# Side-chain swaps in a minibinder against a barstar domain protein

The target is a protein containing a barstar (barnase inhibitor) domain, and the sequence here may cover just that domain. Its site is mostly helical, mixing acidic side chains with aromatic and aliphatic patches.

Target sequence: MKNKIHYILKQNIDEILSSEDFVILFDGKKIRNKNELFSFLEETMDLPDSDNWSSLIDWLTDLSWLKADKYAFVFDNYNSFLADDFVSKELFLEILKEDVLPWWENDAKKYVVGGVAKSFQVYIIKND

Starting binder, 84 residues: MDKKTEAEIRRIAFLIVFLARLIDRLERFQREATGDVDNPDLDEFSEELGALAVKLVVVYGLSLSEARKILDDELEKYKERVSQ

Computed backbone of the complex, before any changes:
Amino acid sequence: MKNKIHYILKQNIDEILSSEDFVILFDGKKIRNKNELFSFLEETMDLPDSDNWSSLIDWLTDLSWLKADKYAFVFDNYNSFLADDFVSKELFLEILKEDVLPWWENDAKKYVVGGVAKSFQVYIIKND
Amino acid sequence: MDKKTEAEIRRIAFLIVFLARLIDRLERFQREATGDVDNPDLDEFSEELGALAVKLVVVYGLSLSEARKILDDELEKYKERVSQ
């Protein structure tokens, strides 16, 4: 299965997600800047820390403490997400698209002894 | 060199390539937004890129030519990946 960023309608999200997905729901109205994003991810994904981009990349390409094989980042109110911090908004999406998603699709099983592929999907809800 | 060590080196090289391209893109976004490239995140990425490069040489014992060859190889793989 290909890991990618999907644009979906809100009414379709329940059909797309399964009980096996580790779901992180980003409410764009509550995450306005980089520091709020880092705090949110640290709390919801039980990260050891998340105070810079490089650490975040390391944690999102590890995930070993979560014990899940399927992950879903779901963005609601996406226009409001990081609305005060456009540069961080673009950077976070670039990190997901170009590093995290391909890492779990292809690279973890290539570069980590005993590594396995994981499903990691990003869903952006359009009606925002 | 064992397969675990080679994989660690290859992941570091991939991160260096990825950070270099993020820096270029962040500079563009910042310049378009404010007219200059003054952004603390650029300093963060540059410091991390430098630290990873030092790690290849100091921790993993690569010569400069060995590090350059691995970085060139990972850059070519990255270009193929993004062109799809």

Every structure and outcome here is computed, and none has been confirmed by experiment.

At the start, binder helix 1 runs along target Leu91, Glu94, Asp99 and Tyr111, helix 2 covers target Trp53, and helix 3 reaches target Asp107. Each trial alters the best binder so far, called the working design, and is compared with it.

## Trial 1: F18Y

The F18Y variant's predicted affinity is lower than the working design's. Binder Phe18, on helix 1, rests against target Ile95, Glu98 and Asp99. Tyrosine adds a hydroxyl that may not fit there, but the variant has no reliable pose in which to check.

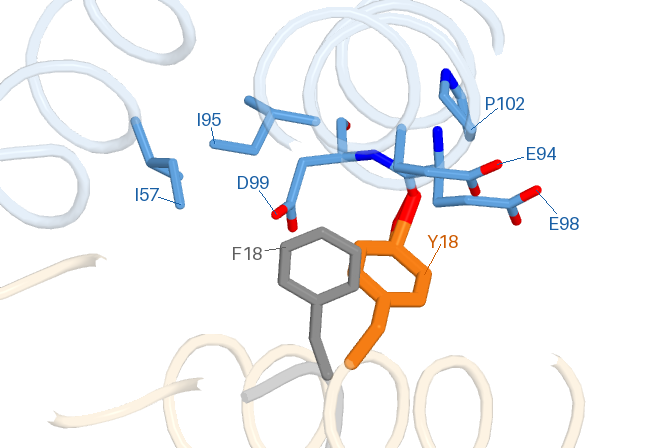
F18Y, with the old side chain gray, the new one orange, and target residues including Ile95, Glu98 and Asp99 blue. Here and below, any dashes link polar atoms that lie close in one sampled model; the discussion ignores those that don't recur across predictions.

## Trial 2: K77L

K77L is predicted to be roughly neutral for binding. Binder Lys77, on helix 3, only grazes target Tyr111, and leucine makes no lasting contact, so there is probably little to gain or lose. Lysine stays.

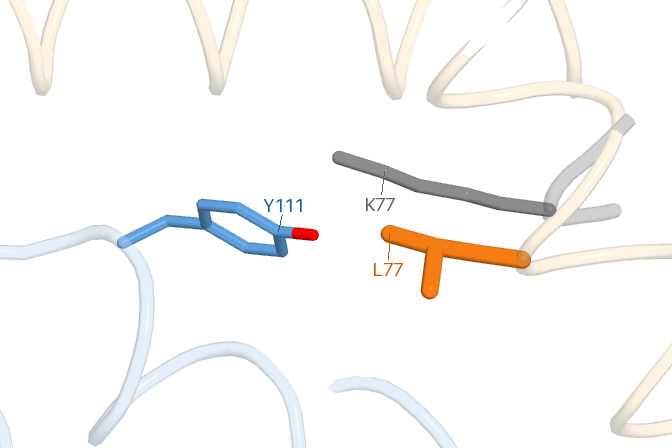
K77L beside target Tyr111.

## Trial 3: E44D

For E44D, the computed verdict is a loss. Binder Glu44, on helix 2, lies against target Asn52 and Trp53 and hydrogen-bonds to the latter's backbone. Aspartate keeps the charge but is one carbon shorter, so it may fall short of these partners. Its placement is uncertain.

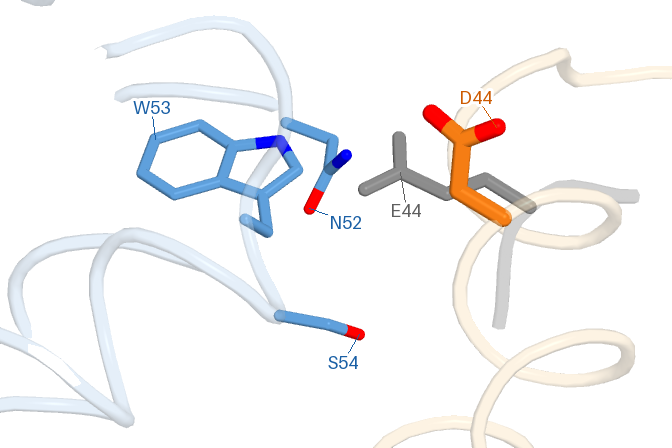
E44D near target Asn52, Trp53 and Ser54.

## Trial 4: L22N

Swapped into the working design, L22N greatly boosts predicted binding. Binder Leu22, on helix 1, touches target Leu91, whereas Asn22 sits against target Ile95 and hydrogen-bonds to target Asp99. A small amide that can donate to a carboxylate plausibly suits this partly acidic spot better than a hydrocarbon.

The neighbors shift too. Binder Phe18 trades target Glu98 for Trp103, binder Leu19 and Arg25 pick up target Ser54 and Leu91 respectively, and binder Glu44 loses its bond to the target backbone. L22N is carried forward.

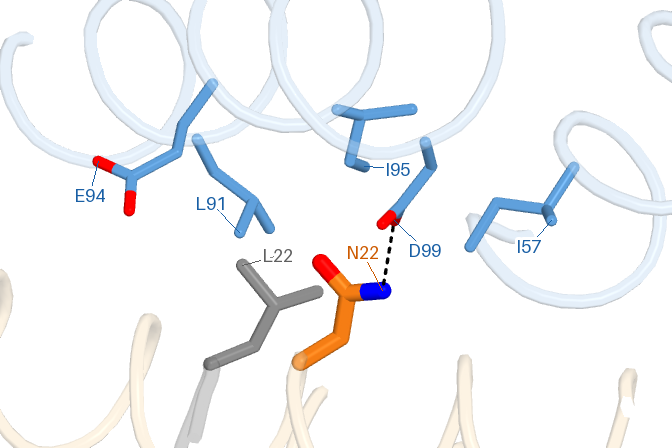
L22N among target Leu91, Ile95 and Asp99.

## Trial 5: Q30R/E44D

The Q30R/E44D variant is predicted to bind far worse than the working design. Binder Gln30, on helix 1, brushes target Val87, while binder Glu44 now meets target Asn52 and hydrogen-bonds to target Ser54. The variant cannot be placed reliably. E44D hurts alone in an earlier background, but that does not settle each swap's share here.

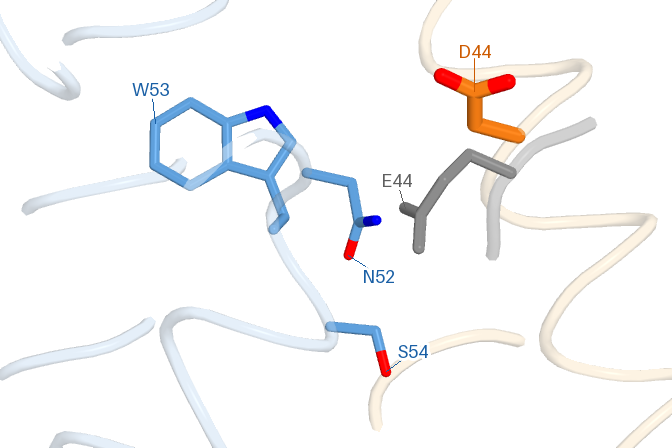
The E44D swap of this pair, with target Asn52, Trp53 and Ser54.

## Trial 6: R25P

Here's what R25P does to this binder: it sharply lowers predicted affinity. Binder Arg25 lies along target Leu91 and Glu94, forming salt bridges to target Glu94 and Asp99. Proline removes that charge and lacks the backbone NH a helix needs, so it may also distort helix 1. No dependable pose emerges.

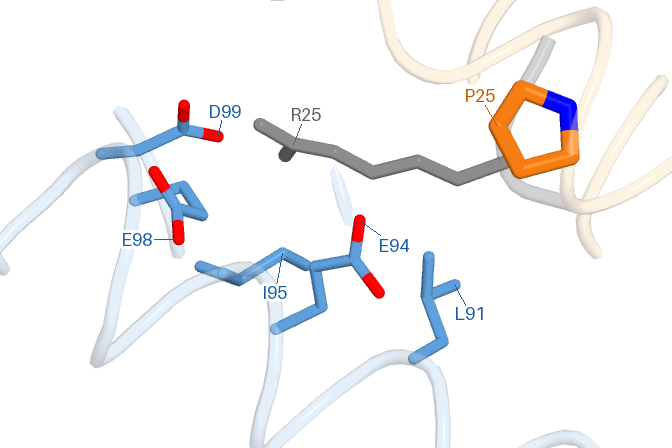
R25P laid onto the earlier design's pose, near target Leu91, Glu94 and Asp99.

## Trial 7: F18N/Y78K

The F18N/Y78K variant's modelled affinity is higher than the working design's. Binder Phe18 leans on target Asp99 and Trp103, whereas Asn18 only skims Asp99. On helix 3, binder Tyr78 has glancing contact with target Glu98 and Asp99, and Lys78 has no steady partner.

Binder Arg11 gains target Tyr111, but binder Leu19 and Asn22 lose their packing, and binder Glu48 ends up near the like-charged target Asp58. These contacts don't readily explain the gain. Extra positive charge near an acidic surface might help, though neither swap can be credited alone. Both are carried forward.

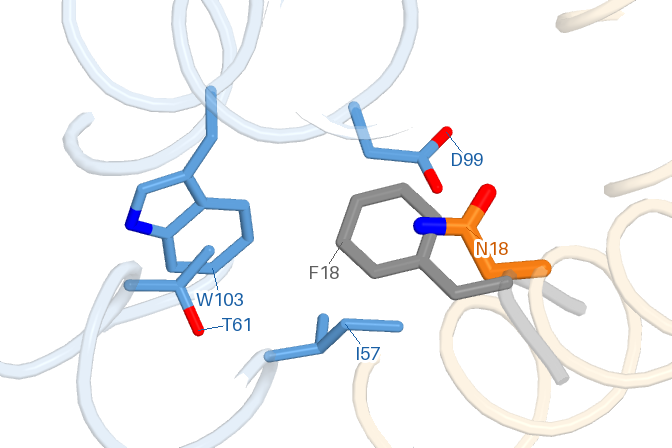
The F18N swap of this pair, with target Asp99 and Trp103.

## Trial 8: A33E

A33E is unfavorable for predicted binding. Binder Ala33, on helix 1, rests on target Phe86, and glutamate reaches both Phe86 and Val87 of the target. The added contact probably fails to repay the cost of putting a carboxylate against nonpolar side chains.

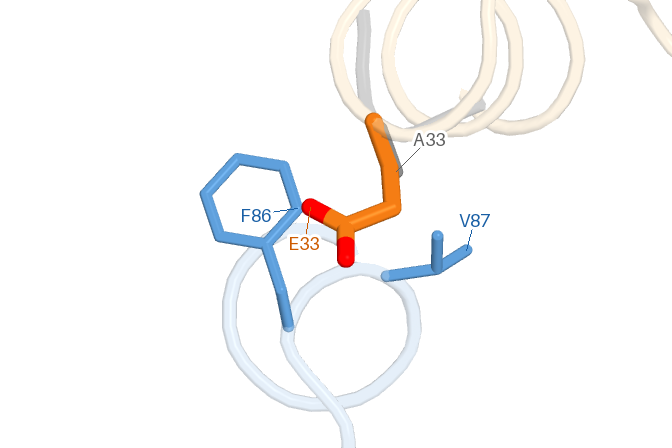
A33E beside target Phe86 and Val87.

## Trial 9: R10G/R25Y

The computed verdict on R10G/R25Y is a large loss. Binder Arg10 lightly touches target Lys110 and Tyr111, while binder Arg25 pairs with target Glu94 and Asp99. Tyrosine cannot replace those salt bridges, and glycine may loosen helix 1. Either could contribute, and the variant has no trustworthy pose.

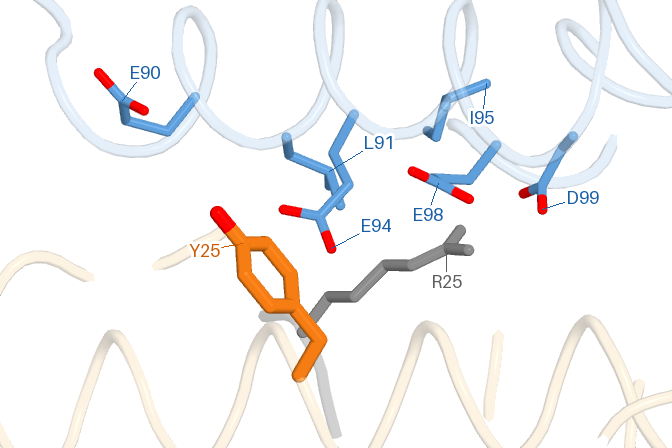
R25Y laid onto the earlier design's pose, near target Leu91, Glu94 and Asp99.

## Trial 10: R11A/R21Y

Introduced into the working design, R11A/R21Y severely impairs predicted binding. On helix 1, binder Arg11 lies against target Tyr111 and Val112, and binder Arg21 forms a salt bridge with target Asp99. The pair removes a long packing side chain and two positive charges, which may be why it finds no convincing placement. The individual effects remain unresolved.

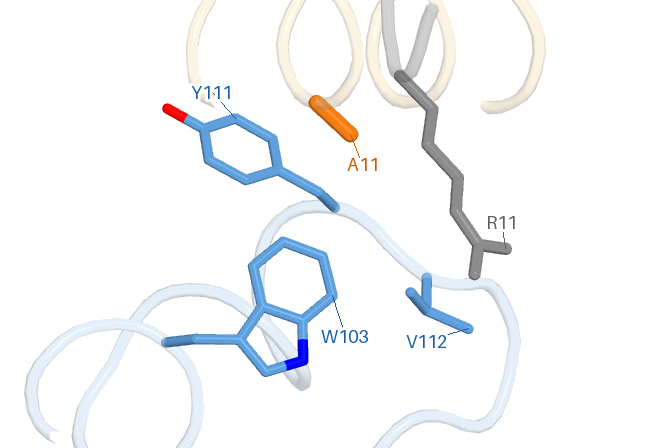
The R11A swap of this pair, with target Trp103, Tyr111 and Val112.

## Trial 11: R11D

The R11D variant is expected to be a far worse binder than the working design. This isolates binder position 11. Aspartate is probably too short to cover target Tyr111 and Val112 as arginine does, and it brings negative charge toward an acidic site. Its actual contacts cannot be assigned.

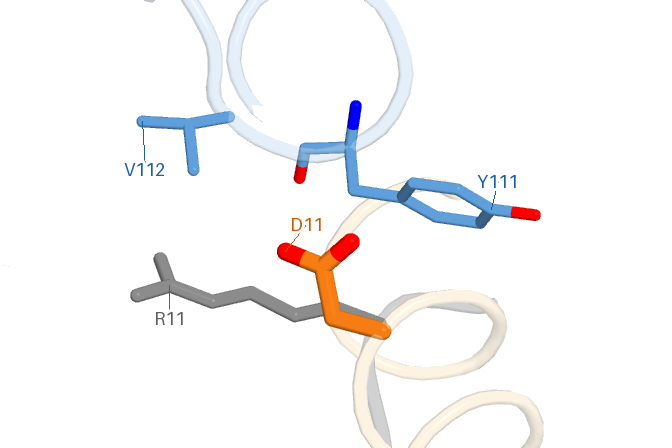
R11D laid onto the earlier design's pose, beside target Tyr111 and Val112.

## Trial 12: R25E/A33E

Here's what R25E/A33E does: it lowers computed affinity by a wide margin. Binder Glu25 would face target Glu94 and Asp99, likely turning attraction into repulsion, although the pose is unresolved. A33E, next to target Phe86, already hurts alone, so the charge reversal cannot take all the blame.

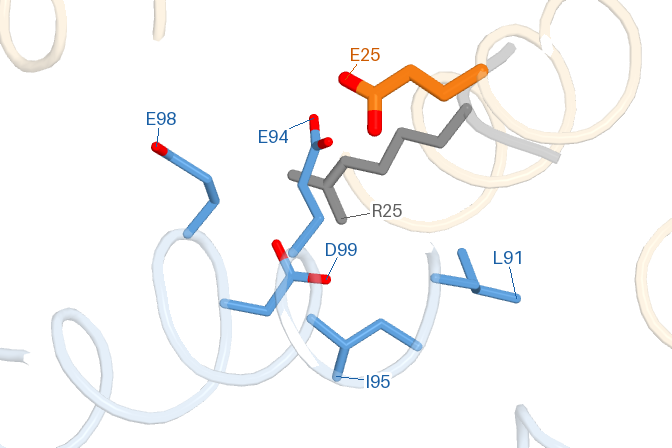
R25E laid onto the earlier design's pose, near target Glu94 and Asp99.

## Trial 13: N18R

The N18R variant's predicted affinity is higher than the working design's. Where binder Asn18 hardly reaches target Asp99, Arg18 lies against target Ile57 and Asp99 and makes a salt bridge with target Asp58. Arginine seems to suit this spot twice over, with a long stem for packing and a charged tip for the acid. Binder Phe45 also moves from target Leu91 onto Ser54 and Ile57. N18R is carried forward.

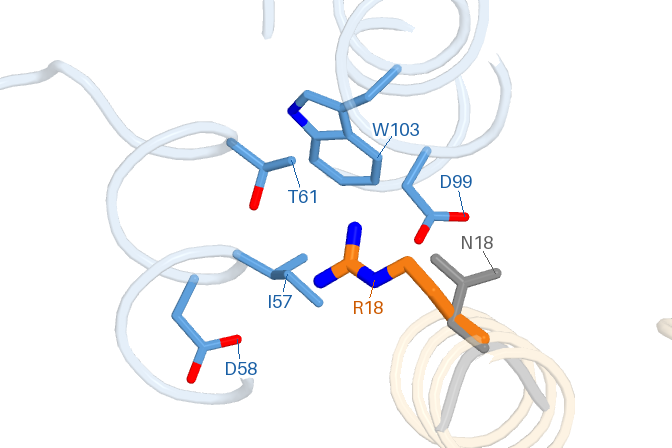
N18R among target Ile57, Asp58 and Asp99.

## Trial 14: E44W/E48H

E44W/E48H is about neutral for modelled binding. Binder Trp44 keeps glutamate's contact with target Asn52. Also on helix 2, binder His48 removes the like-charge pairing with target Asp58 and hydrogen-bonds to target Ser54. Binder Arg18 gains a hydrogen bond to target Thr61, while binder Asp41 loses one to target Trp53. Gains and losses may cancel, and neither swap is kept.

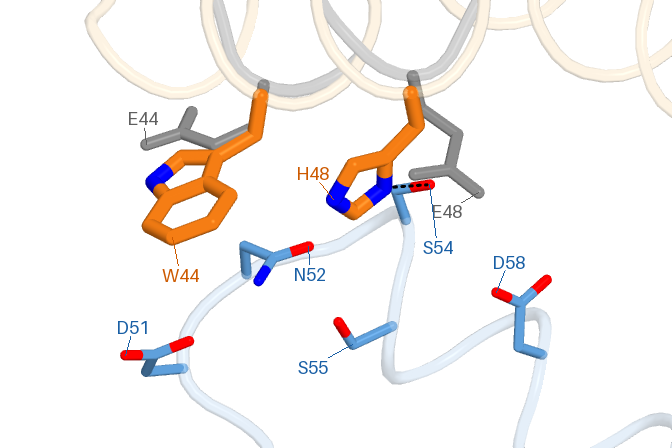
E44W and E48H near target Asn52, Ser54 and Asp58.

## Trial 15: R18Y

For R18Y, the predicted verdict is a loss. Binder Tyr18 still covers target Ile57 and Asp99 but cannot form the salt bridge to target Asp58. Binder Arg11 leaves target Tyr111 to engage Asp58 and Thr61, and binder Phe45 loses target Ser54 and Ile57. With packing at position 18 preserved, arginine's advantage likely comes from its charge.

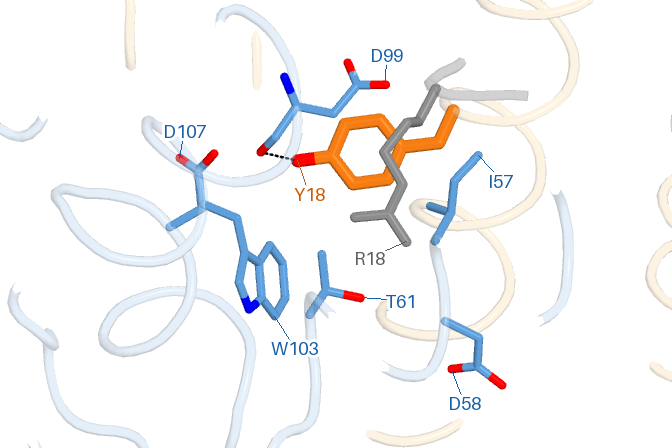
R18Y among target Ile57, Asp58 and Asp99.

## Trial 16: Q30D

Placed in the working design, Q30D strongly impairs predicted binding. Both binder side chains only graze target Val87, and binder Asp41 loses its packing against target Lys34. That hardly explains so large a drop. Aspartate's poor helix propensity or its added negative charge could be responsible.

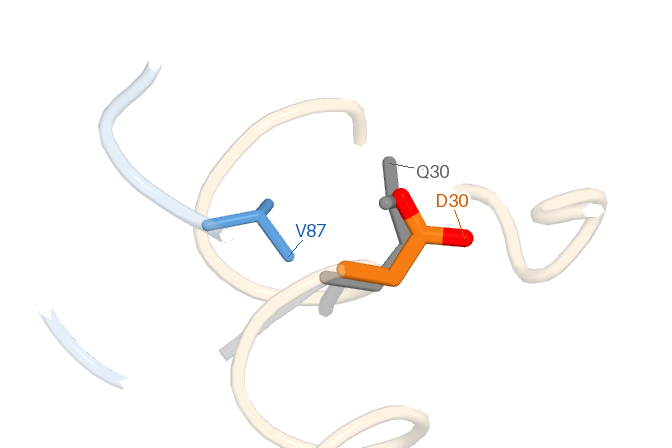
Q30D beside target Val87.

## Trial 17: E44W/F45P

The E44W/F45P variant is modelled as a much worse binder than the working design. Binder Phe45 spans target Trp53, Ser54 and Ile57. Proline retains only Ser54, which binder Trp44 also meets after leaving target Asn52.

Binder Arg18 and Arg21 gain target Thr61 and Glu98 respectively, but binder Asn22 loses its bond to target Asp99, and binder Glu32 and Ala33 leave target Phe86. Proline disturbing helix 2 is a reasonable suspicion, since Trp44 is tolerated alongside His48, but F45P is not tested alone.

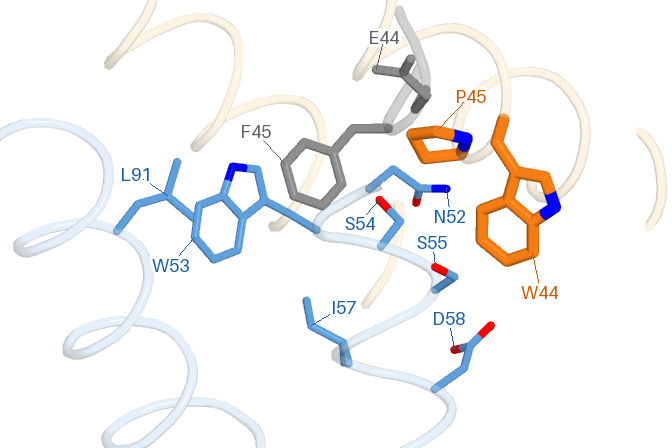
E44W and F45P near target Asn52, Trp53, Ser54 and Ile57.

## Trial 18: F14W

Here's what F14W does: it lowers predicted affinity. Binder Phe14, on helix 1, fits against target Trp103, Asp107 and Tyr111. Tryptophan keeps the aromatic partners but loses Asp107. Binder Arg21 gains a salt bridge to target Glu98, while binder Asp41 and Phe45 lose packing against target Lys34 and Ile57 respectively. The larger ring may nudge the whole binder.

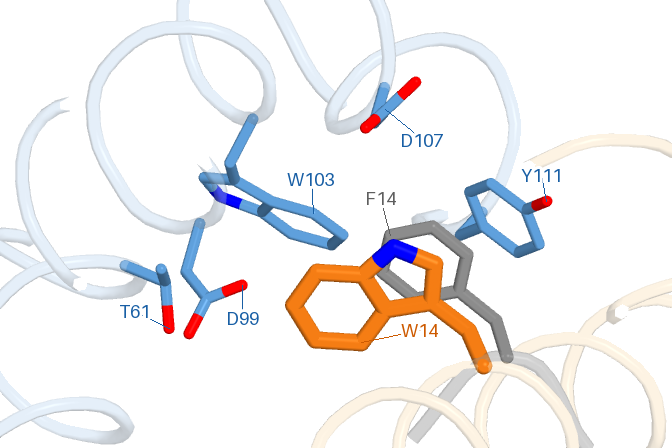
F14W among target Trp103, Asp107 and Tyr111.

## The design with F18R/L22N/Y78K

The overall best comes from trial 13. It ranks far above the start, and its interface is predicted with confidence.

Final sequence: MDKKTEAEIRRIAFLIVRLARNIDRLERFQREATGDVDNPDLDEFSEELGALAVKLVVVYGLSLSEARKILDDELEKKKERVSQ

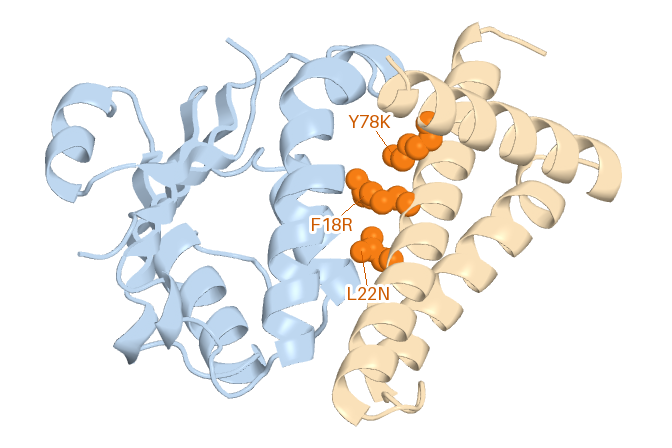
The whole final complex, target pale blue and binder pale orange, with the F18R, L22N and Y78K side chains as orange spheres.

## What this target wants from a binder

The predictions favor positive charge and hydrogen-bond donors along helix 1, facing the target's acids. Binder Arg18 pairs with target Asp58, binder Arg25 with target Glu94 and Asp99, and the small amide of binder Asn22 with target Asp99.

Around that polar center, they favor well-sized packing groups: the long binder Arg11 on target Tyr111, phenylalanine over tryptophan at binder position 14, the small binder Ala33 on target Phe86, and probably the aromatic binder Phe45 across target Trp53 and Ile57. Binder Arg28, Phe29, Asp41, Glu74 and Arg81 also make modelled contacts, but their importance is untested.

The predictions disfavor new acids at binder positions 11, 30 and 33, and probably 25, as well as tyrosine at 18, aspartate at 44 and proline within the contacting helices.